Researcher: The target is the SigE family RNA polymerase sigma factor from Actinomycetes, possibly one domain of it, and the binder is a 64-residue minibinder.
Target sequence: MTDQDAATAFTEYFAARQTWLRGVAYMLCQDWHRADDLLQTTAMRLYARWPRADRIENLDAYARKILVNTFLAEQRSPWWKRVIPHWENTDGAVEAPDPSDALDLRAALAALPPRQRATVILRYYDELSVLEVAEILGCAPGTVKSQTARALTALRRTLTDEDAAADLAPATFTLINSARTAVHVEGSKP
Starting binder, the first parent sequence: DEEESESEEEKEEMIEIMLIILLLMLQMILEKIRNSGSGGSSEEILELLERYERFEERFKKRLE

This is the structural model for those sequences.
């Protein structure tokens, strides 16, 4: 396979999966801009391995593992690496979660330690088994279970507020309809 | 003797976390729409909505 053929095959593969992988990245980062940065790094790392892709039994699992481990590695970066010029995404605009909303689930998720956050997202957003998550994170299945339990404790506080929970039920229907309306208008031509 | 796969406490925990995930998915989709209001990918938003709807179905099953 020529270098051009490999690049085309990679581009087609990644284009077909980018919505899924960007969704996972968003859930980890809670920001589309950071999710795009994470996805870009994931694509570069996957492409570096692409000449051997025919030896990979499950490419989707492999791509997901790269994405999650890239996320975790970035969270362990030394402080100096996180204090790059702040003109875009970390300058004083490292947003404290905004508590003015009725329910601050994004803040609650972002407040989780990175491995706990990854555990919850892989288990419940990406619907992986305990064993699959344990393999990705390089830990014991019991650790996956304990990290899940800790994350749930923290997240439950967000849902025990009766006023916040009441606000969610009506808003859910409105949000779904708004999303469907926006997509229809965007894809529709008069 | 009570060899059930899930206790009532575990069942409630699962329901609560699935609700959290559903709401986070809605917030994700809405933010995507706001960011793509200038002509973003309708296909991506539709795919995210389909994923949300499948997850919502599983959530409703857990509520039975």
């Amino acid at each position: 396979m020529t270098d051009q053929d490999a690049a085309t095959a990679f581009t087609e593969y990644f284009a077909a999966r980018q919505t899924w992988l960007r969704g996972v990245a968003y859930m980890l980062c809670q920001d589309w801009h950071r999710a795009d940065d994470l996805l870009q790094t994931t694509a570069m790392r996957l492409y570096a391995r692409w000449p051997r892709a025919d030896r990979i039994e499950n490419l989707d699992a492999y791509a997901r593992k790269i994405l999650v481990n890239t996320f975790l590695a970035e969270q362990r970066s030394p402080w100096w690496k996180r204090v790059i010029p702040h003109w875009e995404n970390t300058d004083g605009a490292v947003e404290a979660p905004d508590p003015s909303d009725a329910l601050d689930l994004r803040a609650a998720l972002a407040a989780l330690p990175p491995r706990q956050r990854a555990t919850v997202i892989l288990r419940y957003y990406d619907e992986l088994s305990v064993l699959e998550v344990a393999e990705i994170l390089g830990c014991a299945p019991g650790t996956v279970k304990s990290q899940t339990a800790r994350a749930l404790t923290a997240l439950r506080r967000t849902l025990t507020d009766e006023d916040a929970a009441a606000d969610l039920a009506p808003a859910t229907f409105t949000l779904i309809n708004s999303a469907r309306t926006a997509v229809h208008v965007e894809g529709s031509k008069p | 003797d009570e060899e059930e796969s899930e206790s009532e406490e575990e069942k409630e925990e699962m329901i609560e976390i699935m609700l959290i995930i559903l709401l986070l998915m809605l917030q994700m989709i809405l933010e995507k729409i706001r960011n793509s209001g200038s002509g973003g990918s309708s296909e991506e938003i539709l795919e995210l909505l389909e994923r949300y709807e499948r997850f919502e179905e599983r959530f409703k099953k857990r509520l039975e």
No laboratory measurements inform this discussion; structures and binding effects alike are computational predictions. Take R51→Y first. R51 sits in the binder's helix 2, where it packs on the target's Y125, hydrogen-bonds to that residue's backbone and forms a salt bridge with the target's D126. Does R51→Y reduce the binder's affinity for the target?

Modeller: Yes, predicted affinity decreases, so the parent sequence stays unchanged. The variant gives no reliable modelled pose, so its new contacts can't be read. A likely factor is charge: tyrosine can't replace arginine's salt bridge with D126.

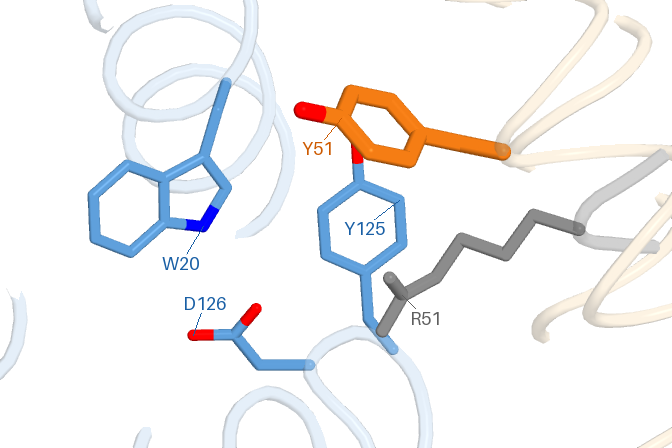
Close-up of R51→Y, with the old side chain in gray, the new one in orange and the target's W20, Y125 and D126 in blue. Throughout, dashed lines are the polar contacts of just the one model drawn; the text follows the consensus of the predictions, so the two can differ.

Researcher: Next is L24→R + S41→K. L24, in helix 1, packs on the target's M27, L105, R106 and L109. S41, at the start of helix 2, has no steady target contact. Could you describe how this variant fares against the parent sequence?

Modeller: It is predicted to fare worse, and neither mutation is kept. Again the model settles on no dependable pose. Arginine probably suits this spot poorly, since it brings charge to a largely greasy patch and a positive neighbor to R106. The two mutations came together, though, so S41→K may share the blame.

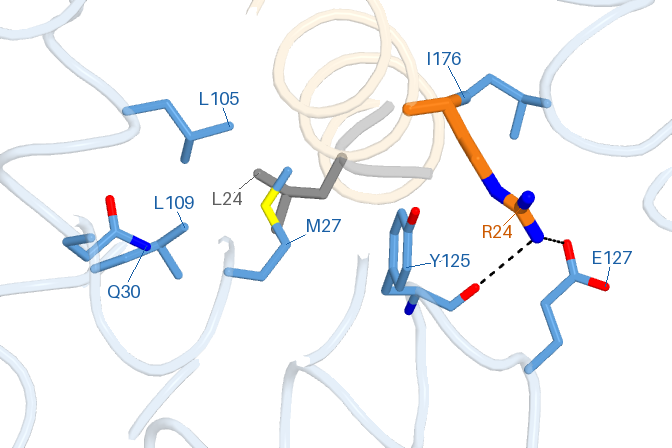
Close-up of L24→R from the L24→R + S41→K variant, with the target's M27, Q30, L105, L109, Y125, E127 and I176.

Researcher: Now E16→R, also in helix 1. E16 packs on the target's R156 and forms a salt bridge with it. Does E16→R do anything to binding at all?

Modeller: Yes, it is predicted to weaken it, and by a large margin. The parent sequence keeps E16. The variant's placement on the target is too uncertain to list contacts, but the likely reason is simple: the mutation swaps an attraction to R156 for a repulsion between two positive charges.

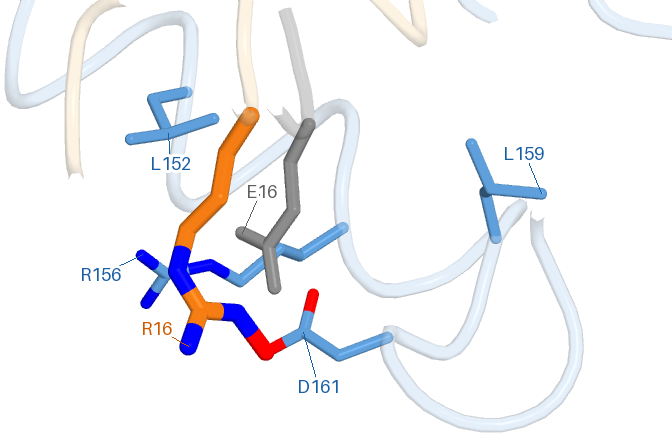
Close-up of E16→R, with the target's L152, R156, L159 and D161.

Researcher: E31→D keeps the charge but shortens the side chain. E31, near the end of helix 1, hydrogen-bonds to the target's Y26, packs on Y26 and W32, and pairs with R106 in a salt bridge. Does E31→D reduce the binder's affinity for the target?

Modeller: No, predicted affinity increases, and D31 joins the parent sequence. D31 keeps the hydrogen bond to Y26 and the packing on Y26 and W32, while the salt bridge with R106 no longer appears in this model. Nearby, the binder's M28 gains M27 but loses G23. These contacts don't explain the improvement; perhaps the shorter acid simply fits better.

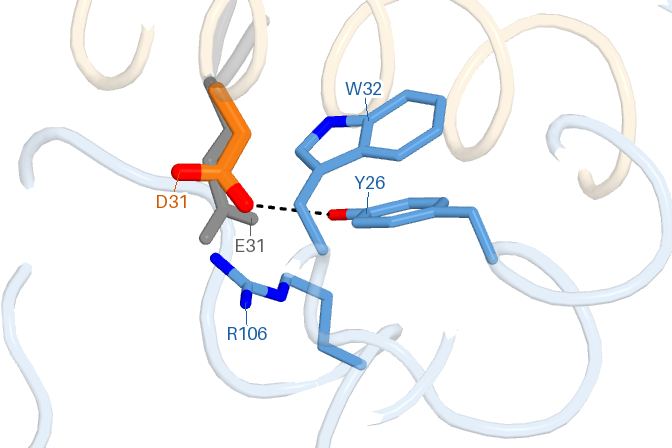
Close-up of E31→D, with the target's Y26, W32 and R106.

Researcher: At the other end of helix 1, M14 packs on the target's Y124. How does the M14→V variant compare with the parent sequence?

Modeller: It is expected to fare about equally, so M14 stays. V14 makes only slight contact with Y124, as one might expect from a shorter side chain. Losing most of that contact seems to cost little, which suggests that M14 contributes modestly.

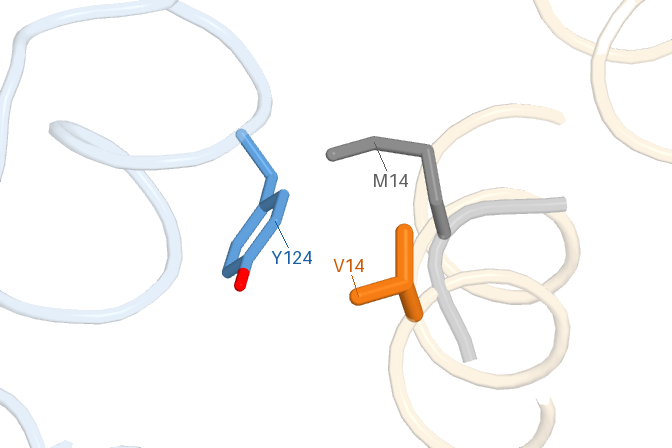
Close-up of M14→V, with the target's Y124.

Researcher: F55 is in helix 2 and only grazes the target's Y124 and E127. Does F55→I do anything to binding at all?

Modeller: Not really; the prediction is neutral, and F55 remains. I55 packs on the target's Y125 and E127, and the binder's M18 picks up Y124. Those extra contacts bring no predicted gain. Either hydrophobic side chain appears acceptable here.

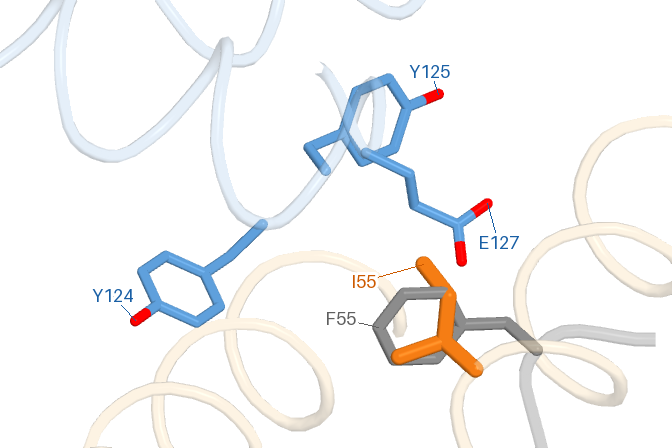
Close-up of F55→I, with the target's Y124, Y125 and E127.

Researcher: Then a pair, I17→L + R58→K. I17, in helix 1, packs on the target's Y124 and L152. R58, in helix 2, makes only marginal contact with E127 in the current parent sequence. Does the pair reduce the binder's affinity for the target?

Modeller: No, predicted affinity increases, and both mutations are carried forward. L17 packs on V120 as well as Y124 and L152, while K58 forms a salt bridge with E127. Both changes suit their surroundings, greasy for one and acidic for the other, but nothing here separates their contributions.

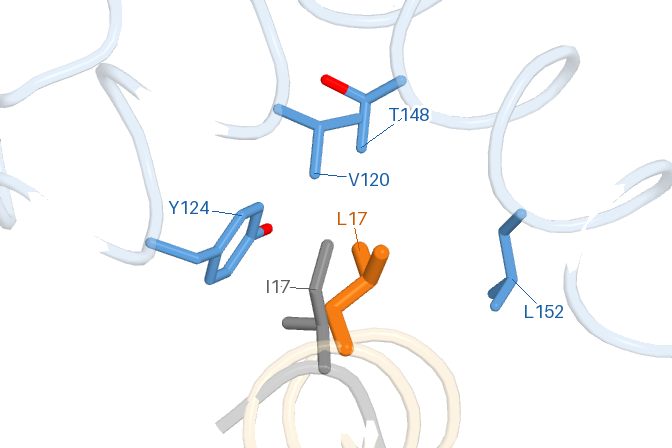
Close-up of I17→L from the I17→L + R58→K variant, with the target's V120, Y124, T148 and L152.

Researcher: Another pair in helix 1: I29→K + K32→I. I29 lightly touches the target's A179. K32 packs on W32, with its positive charge close to the target's R22. How does this variant fare against the parent sequence?

Modeller: Far worse, according to the prediction, so I29 and K32 both stay. No trustworthy pose emerges. The new lysine at 29 may be unwelcome beside a nonpolar alanine, but the pair alone can't show which mutation does the damage.

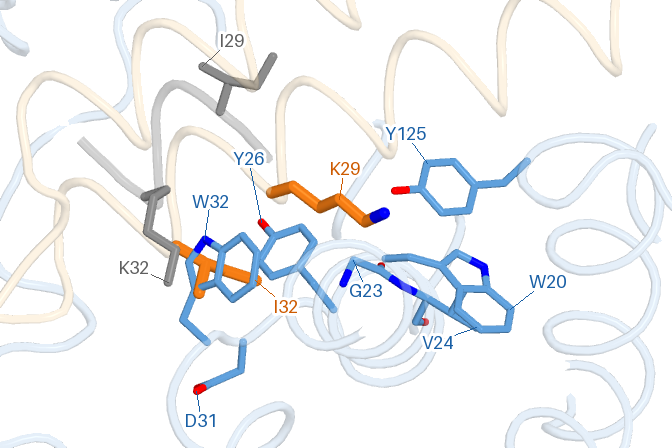
Close-up of K32→I and I29→K, with the variant laid onto the earlier design's pose and the target's W20, G23, V24, Y26, D31, W32 and Y125.

Researcher: L48, in helix 2, packs on the target's T19 and W32. Does L48→Y do anything to binding at all?

Modeller: Yes, it is predicted to strengthen it, and Y48 enters the parent sequence. Y48 still packs on T19 and W32, adds G23, and hydrogen-bonds to the backbone of T19 and G23. Tyrosine probably helps by combining an aromatic ring with a polar hydroxyl. In the same model, R51 loses its hydrogen bond to Y125, so the gain isn't free.

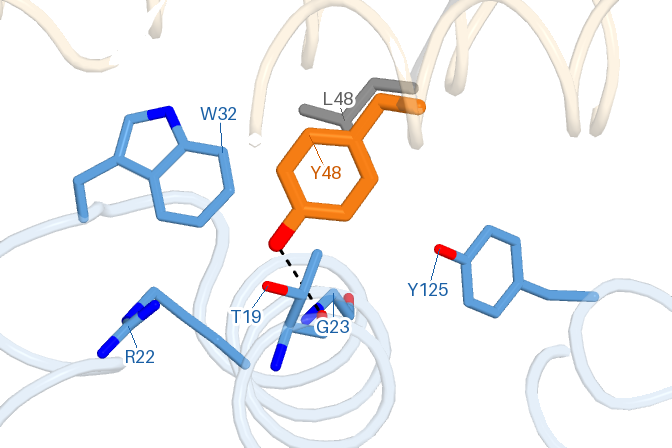
Close-up of L48→Y, with the target's T19, R22, G23, W32 and Y125.

Researcher: Back to position 24, this time with L24→A alone. L24 still packs on the target's M27, L105, R106 and L109. Does this mutation reduce the binder's affinity for the target?

Modeller: No, predicted affinity seems steady, and L24 is retained. A24 packs only on M27, while the binder's Q27 gains a hydrogen bond to the backbone of R106. That new bond may offset some of the lost packing. At any rate, a small nonpolar residue looks tolerable here.

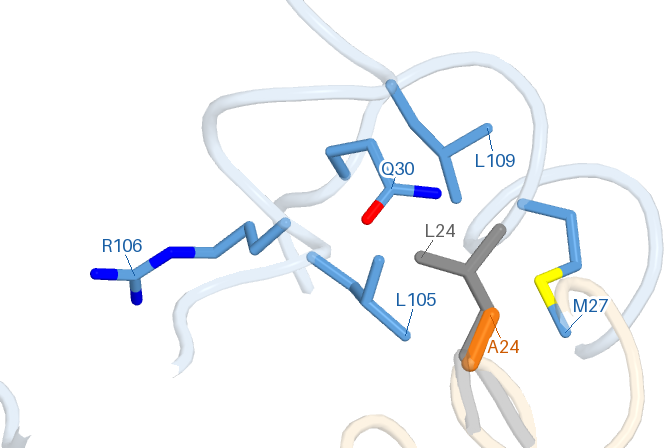
Close-up of L24→A, with the target's M27, Q30, L105, R106 and L109.

Researcher: Y52, in helix 2, packs on the target's I176. How does the Y52→Q variant compare with the parent sequence?

Modeller: About equally, by prediction, and Y52 stays. Q52 has just a faint contact with I176, and the binder's I33 loses A179 and A182, though E16 gains packing on L152. The aromatic contact with I176 is apparently not critical.

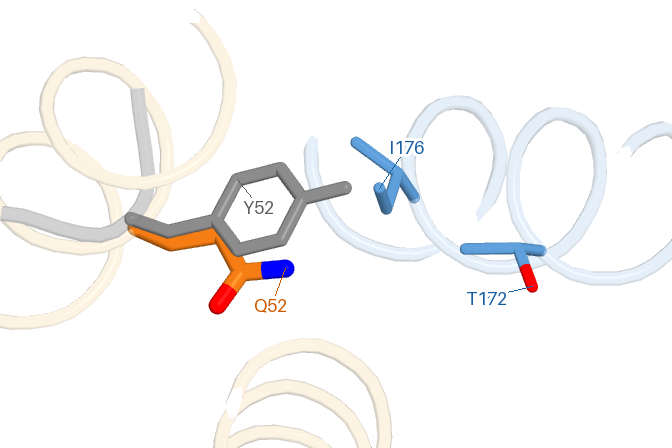
Close-up of Y52→Q, with the target's T172 and I176.

Researcher: F59 lies near the end of helix 2 and has no steady contact with the target. Does F59→Y do anything to binding at all?

Modeller: Yes, it is predicted to strengthen it, and the parent sequence now carries Y59. Y59 packs on the target's L168, and the binder's L19 gains the same partner. The added contacts fit the improvement, but they don't show why a hydroxyl should bring them about.

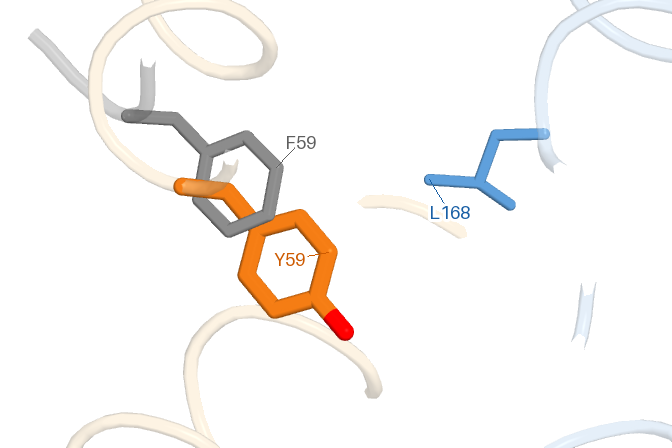
Close-up of F59→Y, with the target's L168.

Researcher: E2 is in the loop before helix 1, without steady target contact. Does E2→V reduce the binder's affinity for the target?

Modeller: No, predicted affinity seems steady, and E2 stays. V2 has no steady target contact either, so a neutral result is unsurprising.

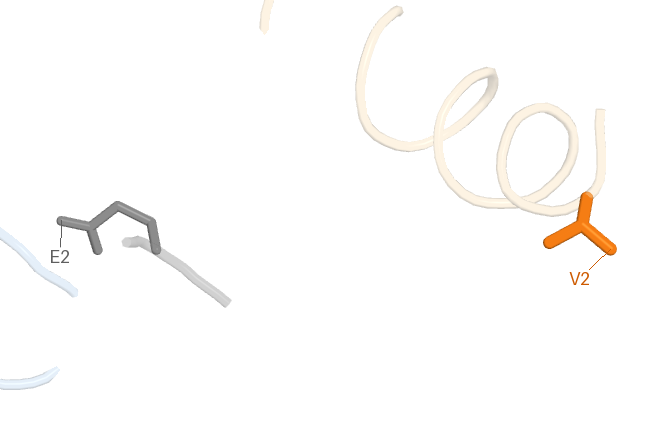
Close-up of E2→V, with the old binder laid onto the new pose and no target residue close enough to be drawn.

Researcher: K32 returns, now as K32→L alone. K32 packs on the target's W32 and sits close to the like-charged R22. How does this variant fare against the parent sequence?

Modeller: About equally, in the model's estimate, so K32 is kept. L32 still packs on W32 and removes the like-charge contact, but the binder's E44 loses its hydrogen bond to T19. Easing the repulsion brings no net predicted gain.

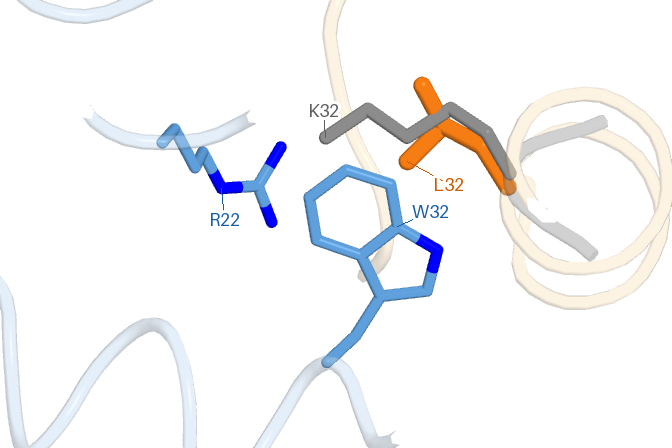
Close-up of K32→L, with the target's R22 and W32.

Researcher: And R51→H? R51 has its full set of contacts in the current parent sequence: packing on Y125, a hydrogen bond to that residue's backbone, and the salt bridge with D126. Does the mutation do anything to binding at all?

Modeller: Not really; it is predicted to be neutral, and R51 remains. H51 keeps the packing and the hydrogen bond but not the salt bridge. Retaining that polar contact may be why histidine is tolerated.

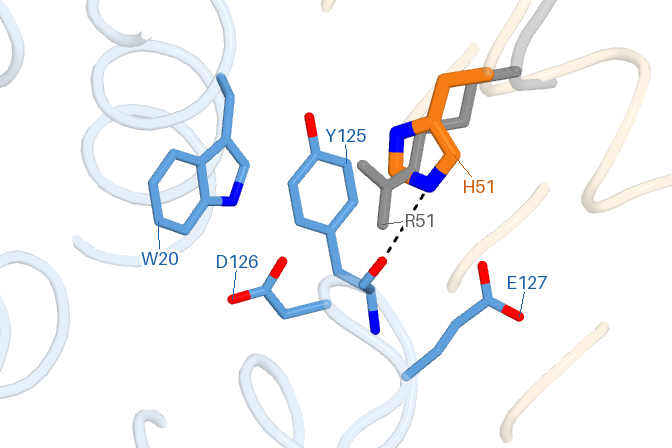
Close-up of R51→H, with the target's W20, Y125, D126 and E127.

Researcher: L24→A can be tried again now that Y59 is in place. L24 has the same four partners, M27, L105, R106 and L109. Does the mutation reduce the binder's affinity for the target this time?

Modeller: No, predicted affinity again seems steady, and L24 stays. A24 only skims M27, L105 and L109. Elsewhere, M18 gains Y124 and L23 gains T172, while L19 loses L168 and I20 loses L105. The alanine is tolerated in both backgrounds.

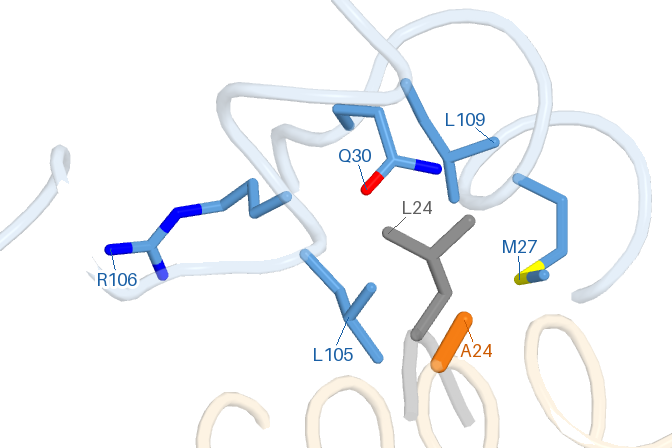
Close-up of L24→A in the later parent sequence, with the target's M27, Q30, L105, R106 and L109.

Researcher: Which design is the overall best, then?

Modeller: It is the parent sequence as it now stands, with I17→L, E31→D, L48→Y, R58→K and F59→Y. It is predicted to be far better than the starting binder.
Final binder: DEEESESEEEKEEMIELMLIILLLMLQMILDKIRNSGSGGSSEEILEYLERYERFEEKYKKRLE

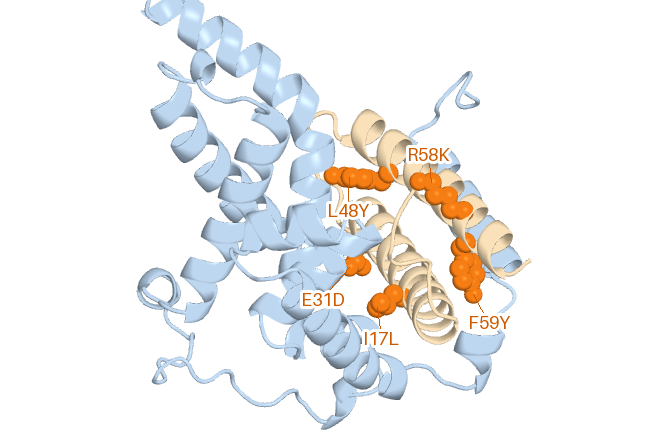
The whole final complex, with the target in pale blue, the binder in pale orange and the side chains that differ from the start shown as orange spheres.

Researcher: What does this target want from a binder?

Modeller: The predictions favor a greasy face on helix 1. L17, I20, L23, L24, L26 and L30 pack mainly on hydrophobic target residues, including L105, L152, L155 and L175. Position 24 tolerates alanine, but arginine there, tested only alongside S41→K, goes with a worse result.

Charge should complement the target. An acid at 16 faces R156, and reversing it is the clearest single change to avoid. Position 31 also favors an acid, aspartate over glutamate, near Y26, W32 and R106. K58 can pair with E127, though its benefit was never separated from that of L17.

On helix 2, tyrosine is favored over leucine at 48, beside T19, G23 and W32, and over phenylalanine at 59, near L168. Position 51 accepts arginine or histidine beside Y125, but not tyrosine. E44 and E47 both reach T19, though neither was varied.

Positions 2, 14, 52 and 55 look forgiving in the changes tried. Position 32 accepts lysine or leucine, which makes I29→K the likelier culprit in the failed pair, though that remains unproven.